A tyrosine near the C-terminus of YjcQ, a protein from Bacillota, stands out on a helical surface rich in phenylalanine, leucine and isoleucine. This surface is the site addressed by a 69-residue minibinder.

Target sequence: MNQIEIRITILEDLYNQAITKGRIDVMISQELLDKFHSNNIDDNFIIFNLLYLEDKGFIEVNWGVQRRIFGITITSSGCDIVEFYKLGLSFNSLNKENKFETVLKQILNSGNEVIKNSAISLINLYLSKFIS

Starting binder sequence: SNYTKKDVEMLILSGLNIGIRMLRGKITAKEAKEELNYLRREARKNGASEEDIEYVNGFEDFVDFVDAQ

This is the structural model for those sequences.
């Protein structure tokens, strides 16, 4: 798994816990932790990616001493990224890697706030038009 | 005509703008595709790689998806 896949997978896990259980301040699921370990992604790499996501404002981490984690809360910005990613996946028809998914991956790795805000606007307009 | 990271960011922003205007009803899907075609031609003229052009192709797939709804 590359770093983009690790970061999206973490956000999806936290998003699903929020949506299905109404829970914030949670841990990465044991299923996801086991998946990372089976792919040779050790805890140091997981912590690095949590720090990255926190720095971008997609999660808030309740850190203890020596990087112990007491809880993780996905932010509204993190939820928006997951929802935009899922929207891009739903456009996948005959090809596993549709061209819009490529744009979505670039946006999720961008440090450009204007690009992120514009993508959120696009998603919100689409949802307003087609899911209301 | 060296296509920079900033040029690619502007390309992405332009594609997002086209999609937003289409969803707001300011342009039709046909007009959105015409703007994307222009965007693709200008990007190639200015030295965009085929990898960079895939962003425009991605926005075209979005326009086609919305138009099919």
């Amino acid at each position: 798994m590359n770093q983009i896949e690790i970061r999206i997978t973490i956000l999806e896990d936290l998003y699903n816990q929020a949506i299905t259980k109404g829970r914030i301040d949670v841990m990465i699921s044991q299923e996801l932790l086991d998946k990372f370990h089976s792919n040779n992604i050790d805890d140091n790499f997981i912590i690095f990616n949590l720090l990255y996501l926190e720095d971008k404002g997609f999660i808030e981490v309740n850190w203890g001493v020596q990087r112990r984690i007491f809880g993780i809360t996905i932010t509204s910005s993190g939820c928006d990224i997951v929802e935009f990613y899922k929207l891009g996946l739903s456009f996948n028809s005959l090809n596993k890697e549709n061209k819009f998914e490529t744009v979505l991956k670039q946006i999720l790795n961008s440090g450009n706030e204007v690009i992120k805000n514009s993508a959120i606007s696009l998603i919100n307009l689409y949802l307003s038009k087609f899911i209301s | 005509s060296n296509y920079t990271k900033k040029d690619v960011e502007m390309l992405i922003l332009s594609g997002l703008n086209i999609g937003i205007r289409m969803l707001r009803g300011k342009i039709t899907a046909k007009e959105a595709k015409e703007e994307l075609n222009y965007l693709r031609r200008e990007a190639r003229k200015n030295g965009a790689s085929e990898e960079d052009i895939e962003y425009v192709n991605g926005f075209e797939d979005f326009v086609d998806f919305v138009d099919a709804q």

All structures and effects described here come from computation, and none is measured. The tyrosine, target Y126, meets both helix 1 and helix 3 of the binder. Every edit is to the binder, and each variant is built from and compared with the incumbent, the best design so far.

## Variant 1: G19F, N57T

G19 in helix 1 grazes target L122, and N57 in helix 3 rests against target K99. Introducing G19F and N57T greatly decreases predicted affinity. No reliable pose emerges. A rigid ring may crowd the space beside L122, although threonine, a mediocre helix former, could also be responsible.

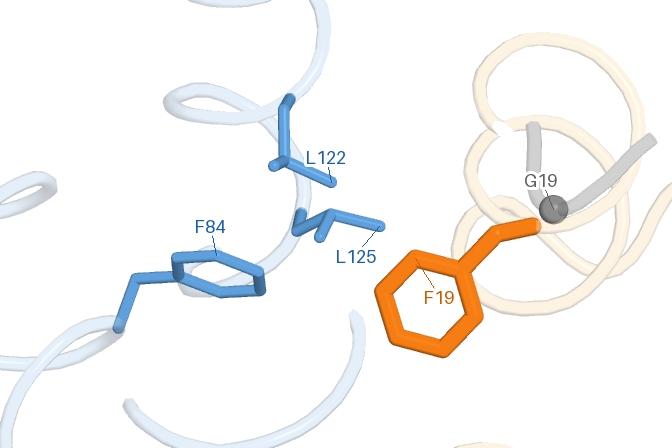
G19F near target F84, L122 and L125, with the old side chain gray, the new one orange and target residues blue, as in all close-ups. Each close-up shows one of several predicted models, with close polar atoms joined by dashes; the text goes by what most predictions agree on, which may be fewer bonds.

## Variant 2: V66W

V66 in helix 3 contacts target Y126 and F130. With V66W, the binder is predicted to bind about as before, and the incumbent stays. Tryptophan keeps Y126 but exchanges F130 for K129. Binder F59 shifts from target V103 to I107, and helix 1 loses some contact with target L122 and L125, so the added bulk seems merely to redistribute packing.

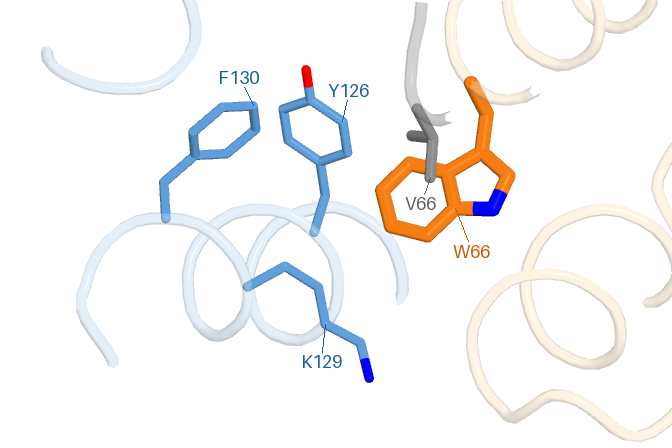
V66W with target Y126, K129 and F130.

## Variant 3: L13E, L16P

In helix 1, L13 covers target V114 and I115, while L16 lies against S118, A119 and L122. The affinity prediction for L13E with L16P is sharply down, and the binder cannot be placed with confidence. Either edit could suffice, since glutamate brings charge to a nonpolar patch and proline interrupts helical hydrogen bonding.

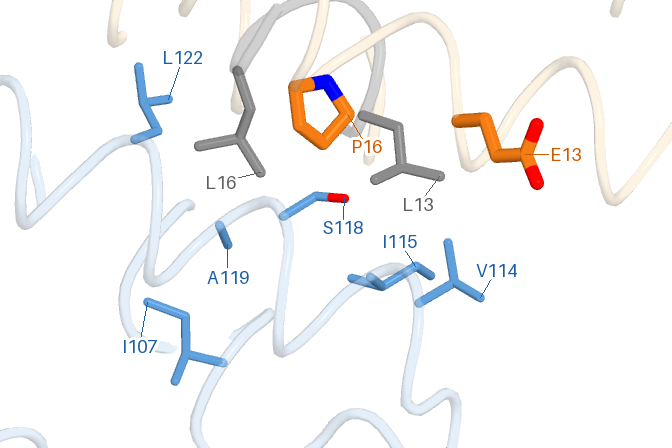
L13E and L16P with target V114, I115, S118, A119 and L122.

## Variant 4: E9S, L23R, E54T, F65H

In helix 1, E9 hydrogen-bonds to target N112 and touches I115, and L23 meets L122, L125 and Y126. In helix 3, E54 skims target K99, and F65 contacts F91 and Y126. Evaluated together, the four edits badly hurt computed binding and leave the pose uncertain. Polar replacements for the hydrophobic L23 and F65 are plausible causes, though neither is isolated.

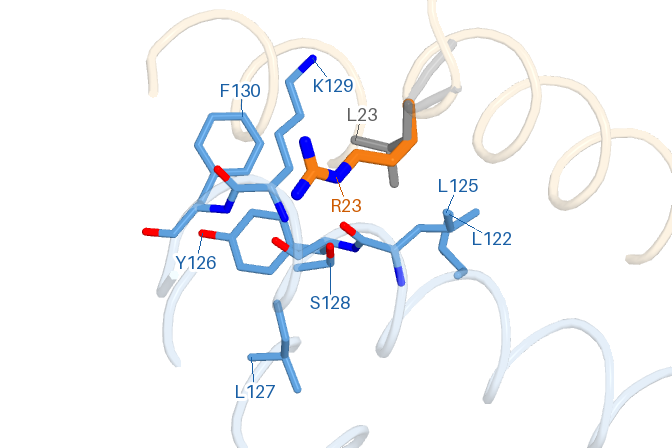
L23R near target L122, L125 and Y126, with the variant superimposed on the earlier design's pose.

## Variant 5: R24I

R24 in helix 1 leans on target L125. Should R24I be made, recognition of the target is expected to deteriorate. The model gives no dependable arrangement. Arginine's long, flexible stem may reach L125 in a way that a short, branched side chain cannot.

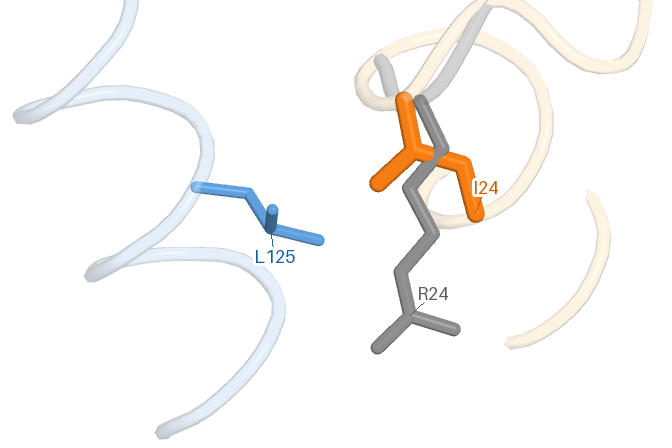
R24I beside target L125, overlaid on the earlier design's pose.

## Variant 6: F59W, F62Y

In helix 3, F59 contacts target F100 and V103, and F62 sits among F91, F100, L122 and Y126. When F59W and F62Y are modeled, the complex is strongly destabilized, with no trustworthy pose. Both edits add size and a polar group, which this hydrophobic cluster may be unable to accommodate.

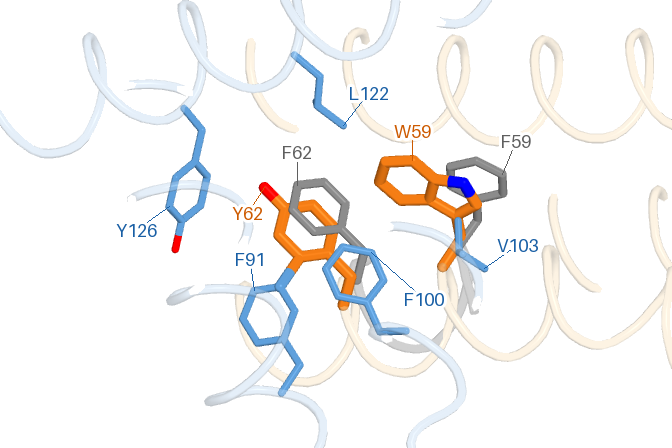
F59W and F62Y with target F91, F100, V103, L122 and Y126.

## Variant 7: E9K, L23I, E54G, D61H

Binder E9 bonds to target N112, and L23 lies against L122, L125 and Y126. E54 brushes K99, as does D61 in helix 3, which also borders N98 and F100. Introducing the four edits greatly decreases predicted affinity, and placement becomes unreliable. Charge reversal at 9, altered branching at 23 and a helix-weakening glycine at 54 are all candidate causes.

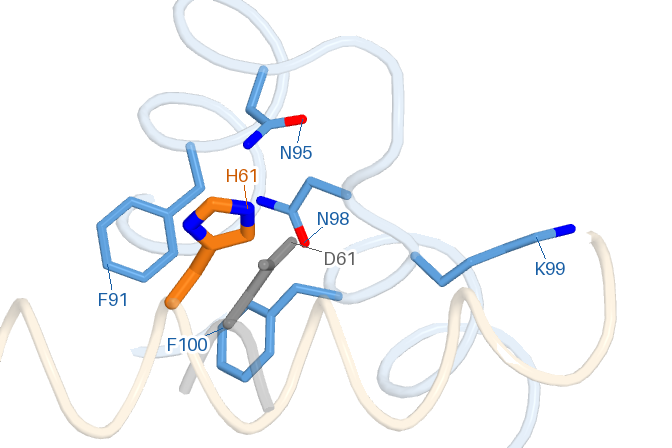
D61H near target N98, K99 and F100.

## Variant 8: E9F, N57H

Binder E9 engages target N112 and I115, and N57 contacts K99. With E9F and N57H, the model suggests that the binder holds the target less avidly. It finds no convincing pose. Phenylalanine cannot reproduce the hydrogen bond to N112, but the histidine's share in the loss is unknown.

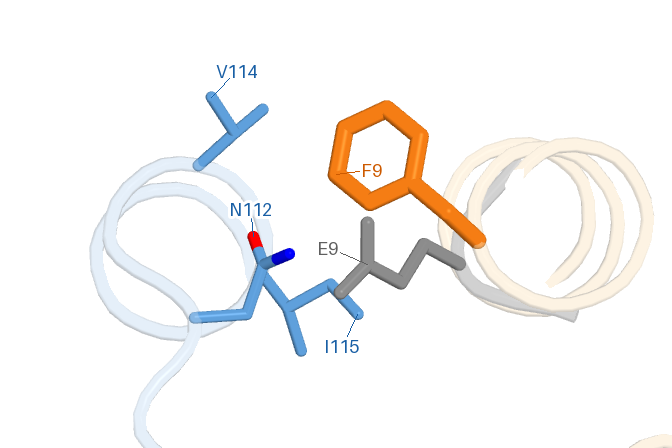
E9F with target N112, V114 and I115.

## Variant 9: F65M

F65, late in helix 3, rests against target F91 and Y126. The affinity prediction for F65M is up, and this variant becomes the incumbent. Methionine touches the same residues, so the contacts do not explain the gain. Its flexible, nonpolar chain may fit between the rings more easily.

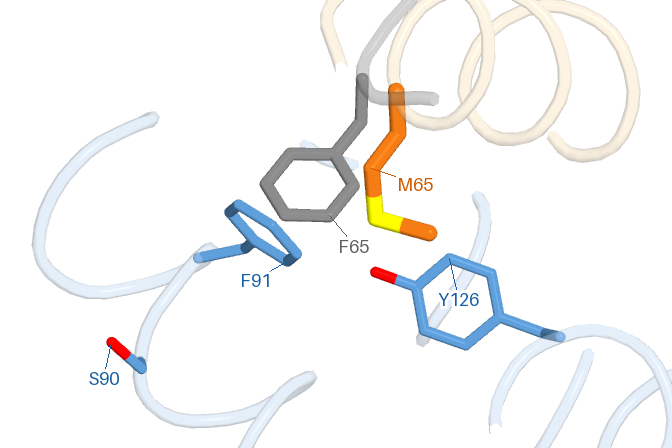
F65M with target S90, F91 and Y126.

## Variant 10: E9D, I12F, L13E, Y55R

Binder E9 bonds to target N112, while its helix 1 neighbors I12 and L13 together cover I107, V114 and I115. Y55 in helix 3 contacts target V103 and hydrogen-bonds to Q106. In combination, the four edits severely hurt computed binding, and no pose is well supported. L13E recurs from variant 3, which suggests, without proving, that charge is unwelcome beside V114 and I115.

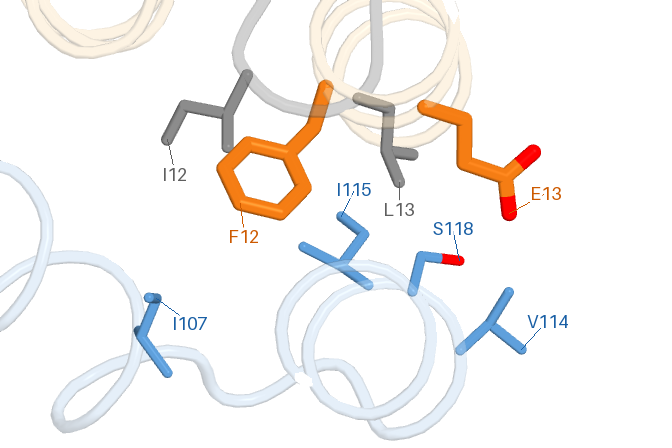
I12F and L13E with target I107, V114, I115 and S118.

## Variant 11: E9K, F62Y

Binder E9 retains its bond to target N112, and F62 now sits among F84, F100, L122 and Y126. Should E9K and F62Y be made, recognition is expected to deteriorate greatly. The binding geometry is unresolved. Each edit has appeared in another poor variant, so the reversed charge and the hydroxyl in a nonpolar pocket both remain suspect.

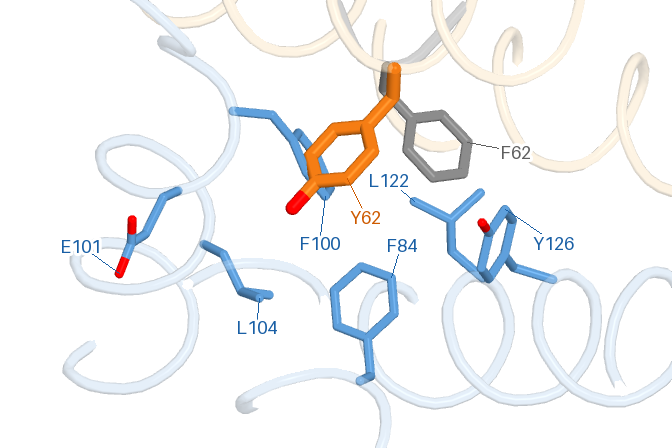
F62Y near target F84, F100, L122 and Y126, superimposed on the earlier design's pose.

## Variant 12: I12F, N57Y, D61Q, F62L

Binder I12 contacts target I107 and I115, N57 grazes K99, and D61 hydrogen-bonds to the K99 backbone. F62 occupies the pocket formed by F84, F100, L122 and Y126. When the four edits are modeled, the complex is stabilized, and all join M65 in the new incumbent.

F12 extends its reach to target V103 and Q106, whereas Y57 still only grazes K99. Q61 hydrogen-bonds to target N92 and the backbone of E97, K99 and F100. L62 exchanges L122 for V103, and its backbone bonds to Y126. Elsewhere, binder E54 and Y55 gain target T102 and M65 gains L87, while the binder-to-target pairs E9–N112, R24–L125 and F59–F100 lapse. Broader packing and glutamine's longer, neutral side chain plausibly help, but no edit can be credited individually.

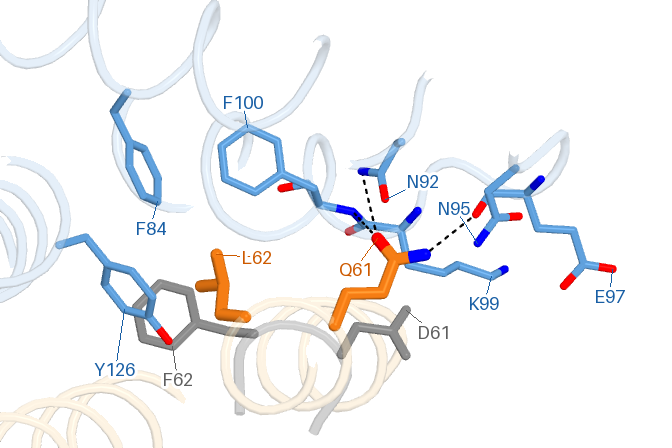
D61Q and F62L with target F84, N92, E97, K99, F100 and Y126.

## Variant 13: I20K

I20 in helix 1 lies against target L122 and L125. Introducing I20K greatly decreases predicted affinity and leaves no credible pose. In this background, lysine probably fails to replace the nonpolar cover that isoleucine gives the leucines.

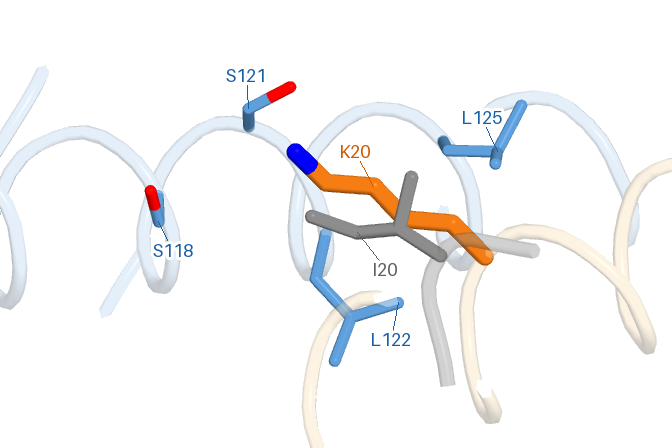
I20K with target S118, S121, L122 and L125.

## Variant 14: S14T, I20K

S14 in helix 1 has no consistent target contact, and I20 covers target L122 and L125. With S14T and I20K, the binder is predicted to bind far less avidly. T14 likewise makes no lasting contact. K20 hydrogen-bonds to the side chain and backbone of target S118 and runs along S121, L122 and L125, while binder V66 loses Y126. The new bonds appear insufficient here to offset the loss of isoleucine.

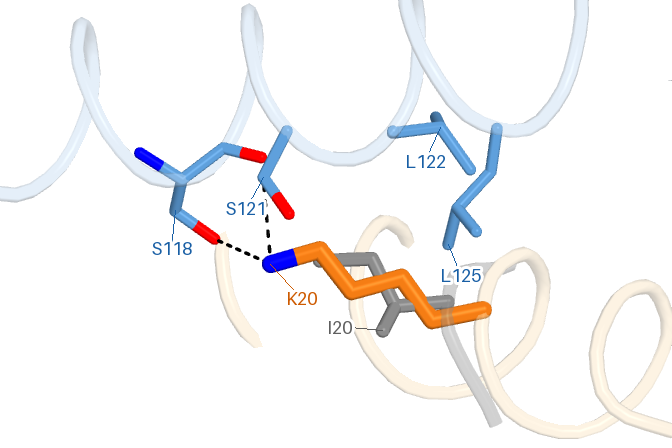
I20K alongside target S118, S121, L122 and L125.

## Variant 15: M65A

Binder M65 spans target L87, F91 and F130. The affinity prediction for M65A is down. Alanine retains only F91, and the hydrogen bonds from binder Q61 to target N92 and from the L62 backbone to Y126 disappear. A longer side chain probably fills this space and steadies the neighboring part of helix 3.

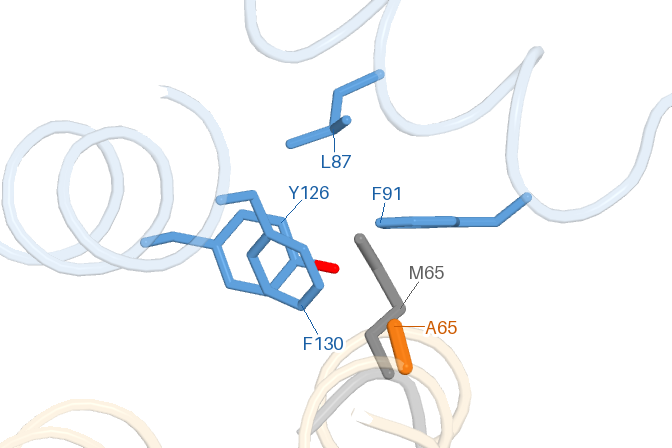
M65A with target L87, F91, Y126 and F130.

## Variant 16: F12V, Y55W, L62A, D64E

Binder F12 and Y55 share target V103 and Q106, with F12 also reaching I107 and I115. L62 fills the pocket beside F100 and Y126, and D64 in helix 3 skims F91. Evaluated as a set, these edits badly hurt computed binding and yield no reliable complex. Shrinking residues 12 and 62 may leave cavities, though the other edits could contribute.

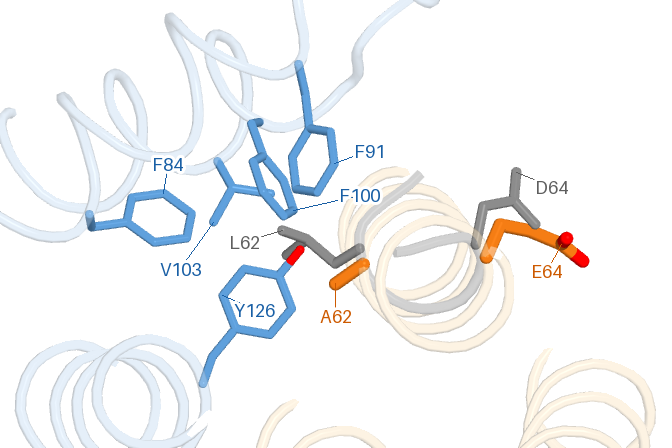
L62A and D64E with target F84, F91, F100, V103 and Y126.

## Variant 17: Y55F, G58N, L62I, Q69E

Binder Y55 contacts target T102, V103 and Q106, G58 lies close to K99, F100, T102 and V103, and L62 meets F84, F100, V103 and Y126. The terminal Q69 bonds to target K129 and touches F130. Should all four edits be made, recognition is expected to deteriorate greatly. The pose is indeterminate. Possible causes include crowding where glycine allowed close approach and a poor fit for isoleucine's branch.

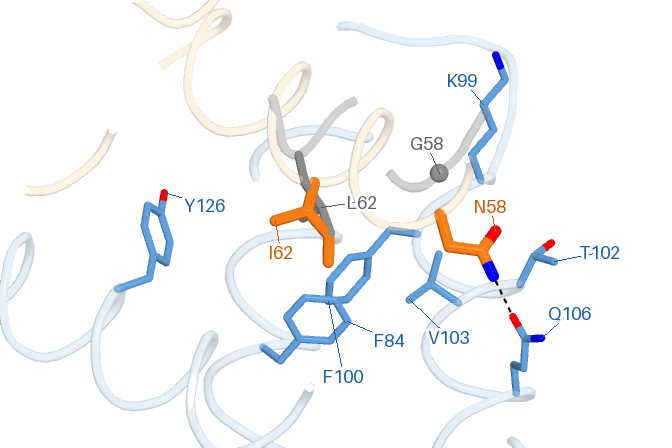
G58N and L62I with target F84, K99, F100, T102, V103 and Y126.

## Variant 18: L62Q, M65L

Binder L62 sits among target F84, F100, V103 and Y126, next to M65, which contacts L87, F91 and F130. When L62Q and M65L are modeled, the complex is strongly destabilized and lacks a dependable pose. Burying an amide in the hydrophobic pocket is the likelier cost, but leucine at 65 is not tested alone.

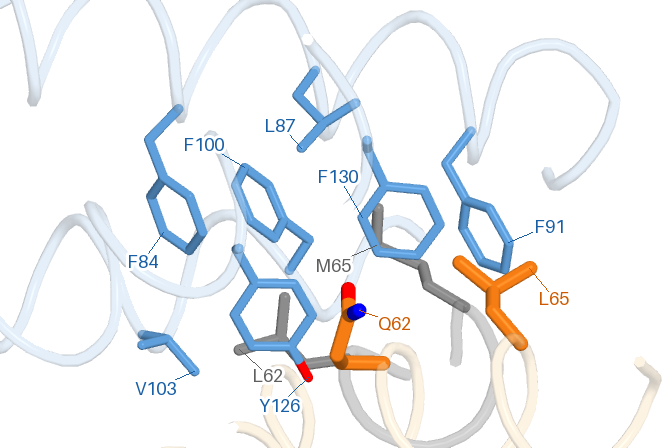
L62Q and M65L near target F84, L87, F91, F100 and Y126, overlaid on the earlier design's pose.

## Variant 19: G19L, I20K

Binder G19 makes only glancing contact with target L122, and I20 covers L122 and L125. Introducing G19L and I20K increases predicted affinity, and both enter the incumbent. L19 settles against target L122 and Y126, while K20 bonds to S118 and lies along S121, L122 and L125. Comparison with variant 13 shows that G19L turns the lysine-bearing design from a loss into a gain, perhaps by supplying nonpolar packing next door. Whether K20 itself helps is unknown, because G19L is not tested without it.

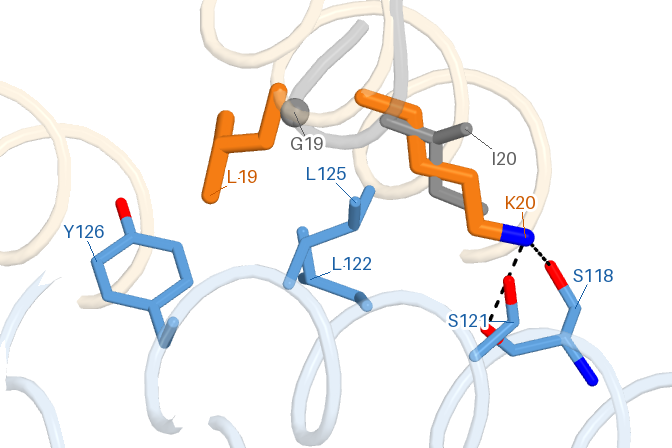
G19L and I20K with target S118, S121, L122, L125 and Y126.

## Final design and target preferences

Variant 19 is the best design overall, with a confidently modeled interface and far better predicted binding than the start. It carries I12F, G19L, I20K, N57Y, D61Q, F62L and F65M.

Final binder sequence: SNYTKKDVEMLFLSGLNILKRMLRGKITAKEAKEELNYLRREARKNGASEEDIEYVYGFEQLVDMVDAQ

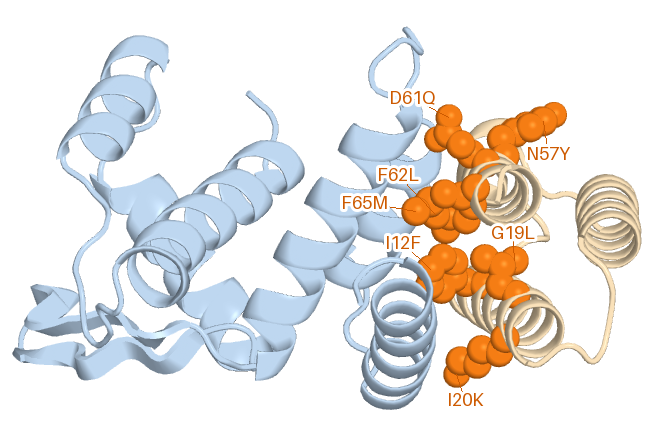
The final complex, with the target pale blue, the binder pale orange and side chains that differ from the start as orange spheres.

The predictions favor a hydrophobic face on binder helix 1, with F12, L13, L16, L19 and L23 covering the target from V103 to Y126. On helix 3, they favor leucine at 62, among target F84, F100, V103 and Y126, and a long, flexible methionine at 65, against L87 and F91. Position 66 tolerates valine or tryptophan.

Polar binder residues fit where they have partners, as with E9 at target N112 and Q61 at N92 and the nearby backbone. Lysine at 20 reaches target S118 but is favored only alongside L19.

The predictions disfavor isoleucine at 24, alanine at 65 and lysine at 20 without that leucine. Less certainly, because the edits come in groups, they argue against charge at 13 or 23, proline at 16, phenylalanine at 19, and polar, very small or β-branched side chains at 62.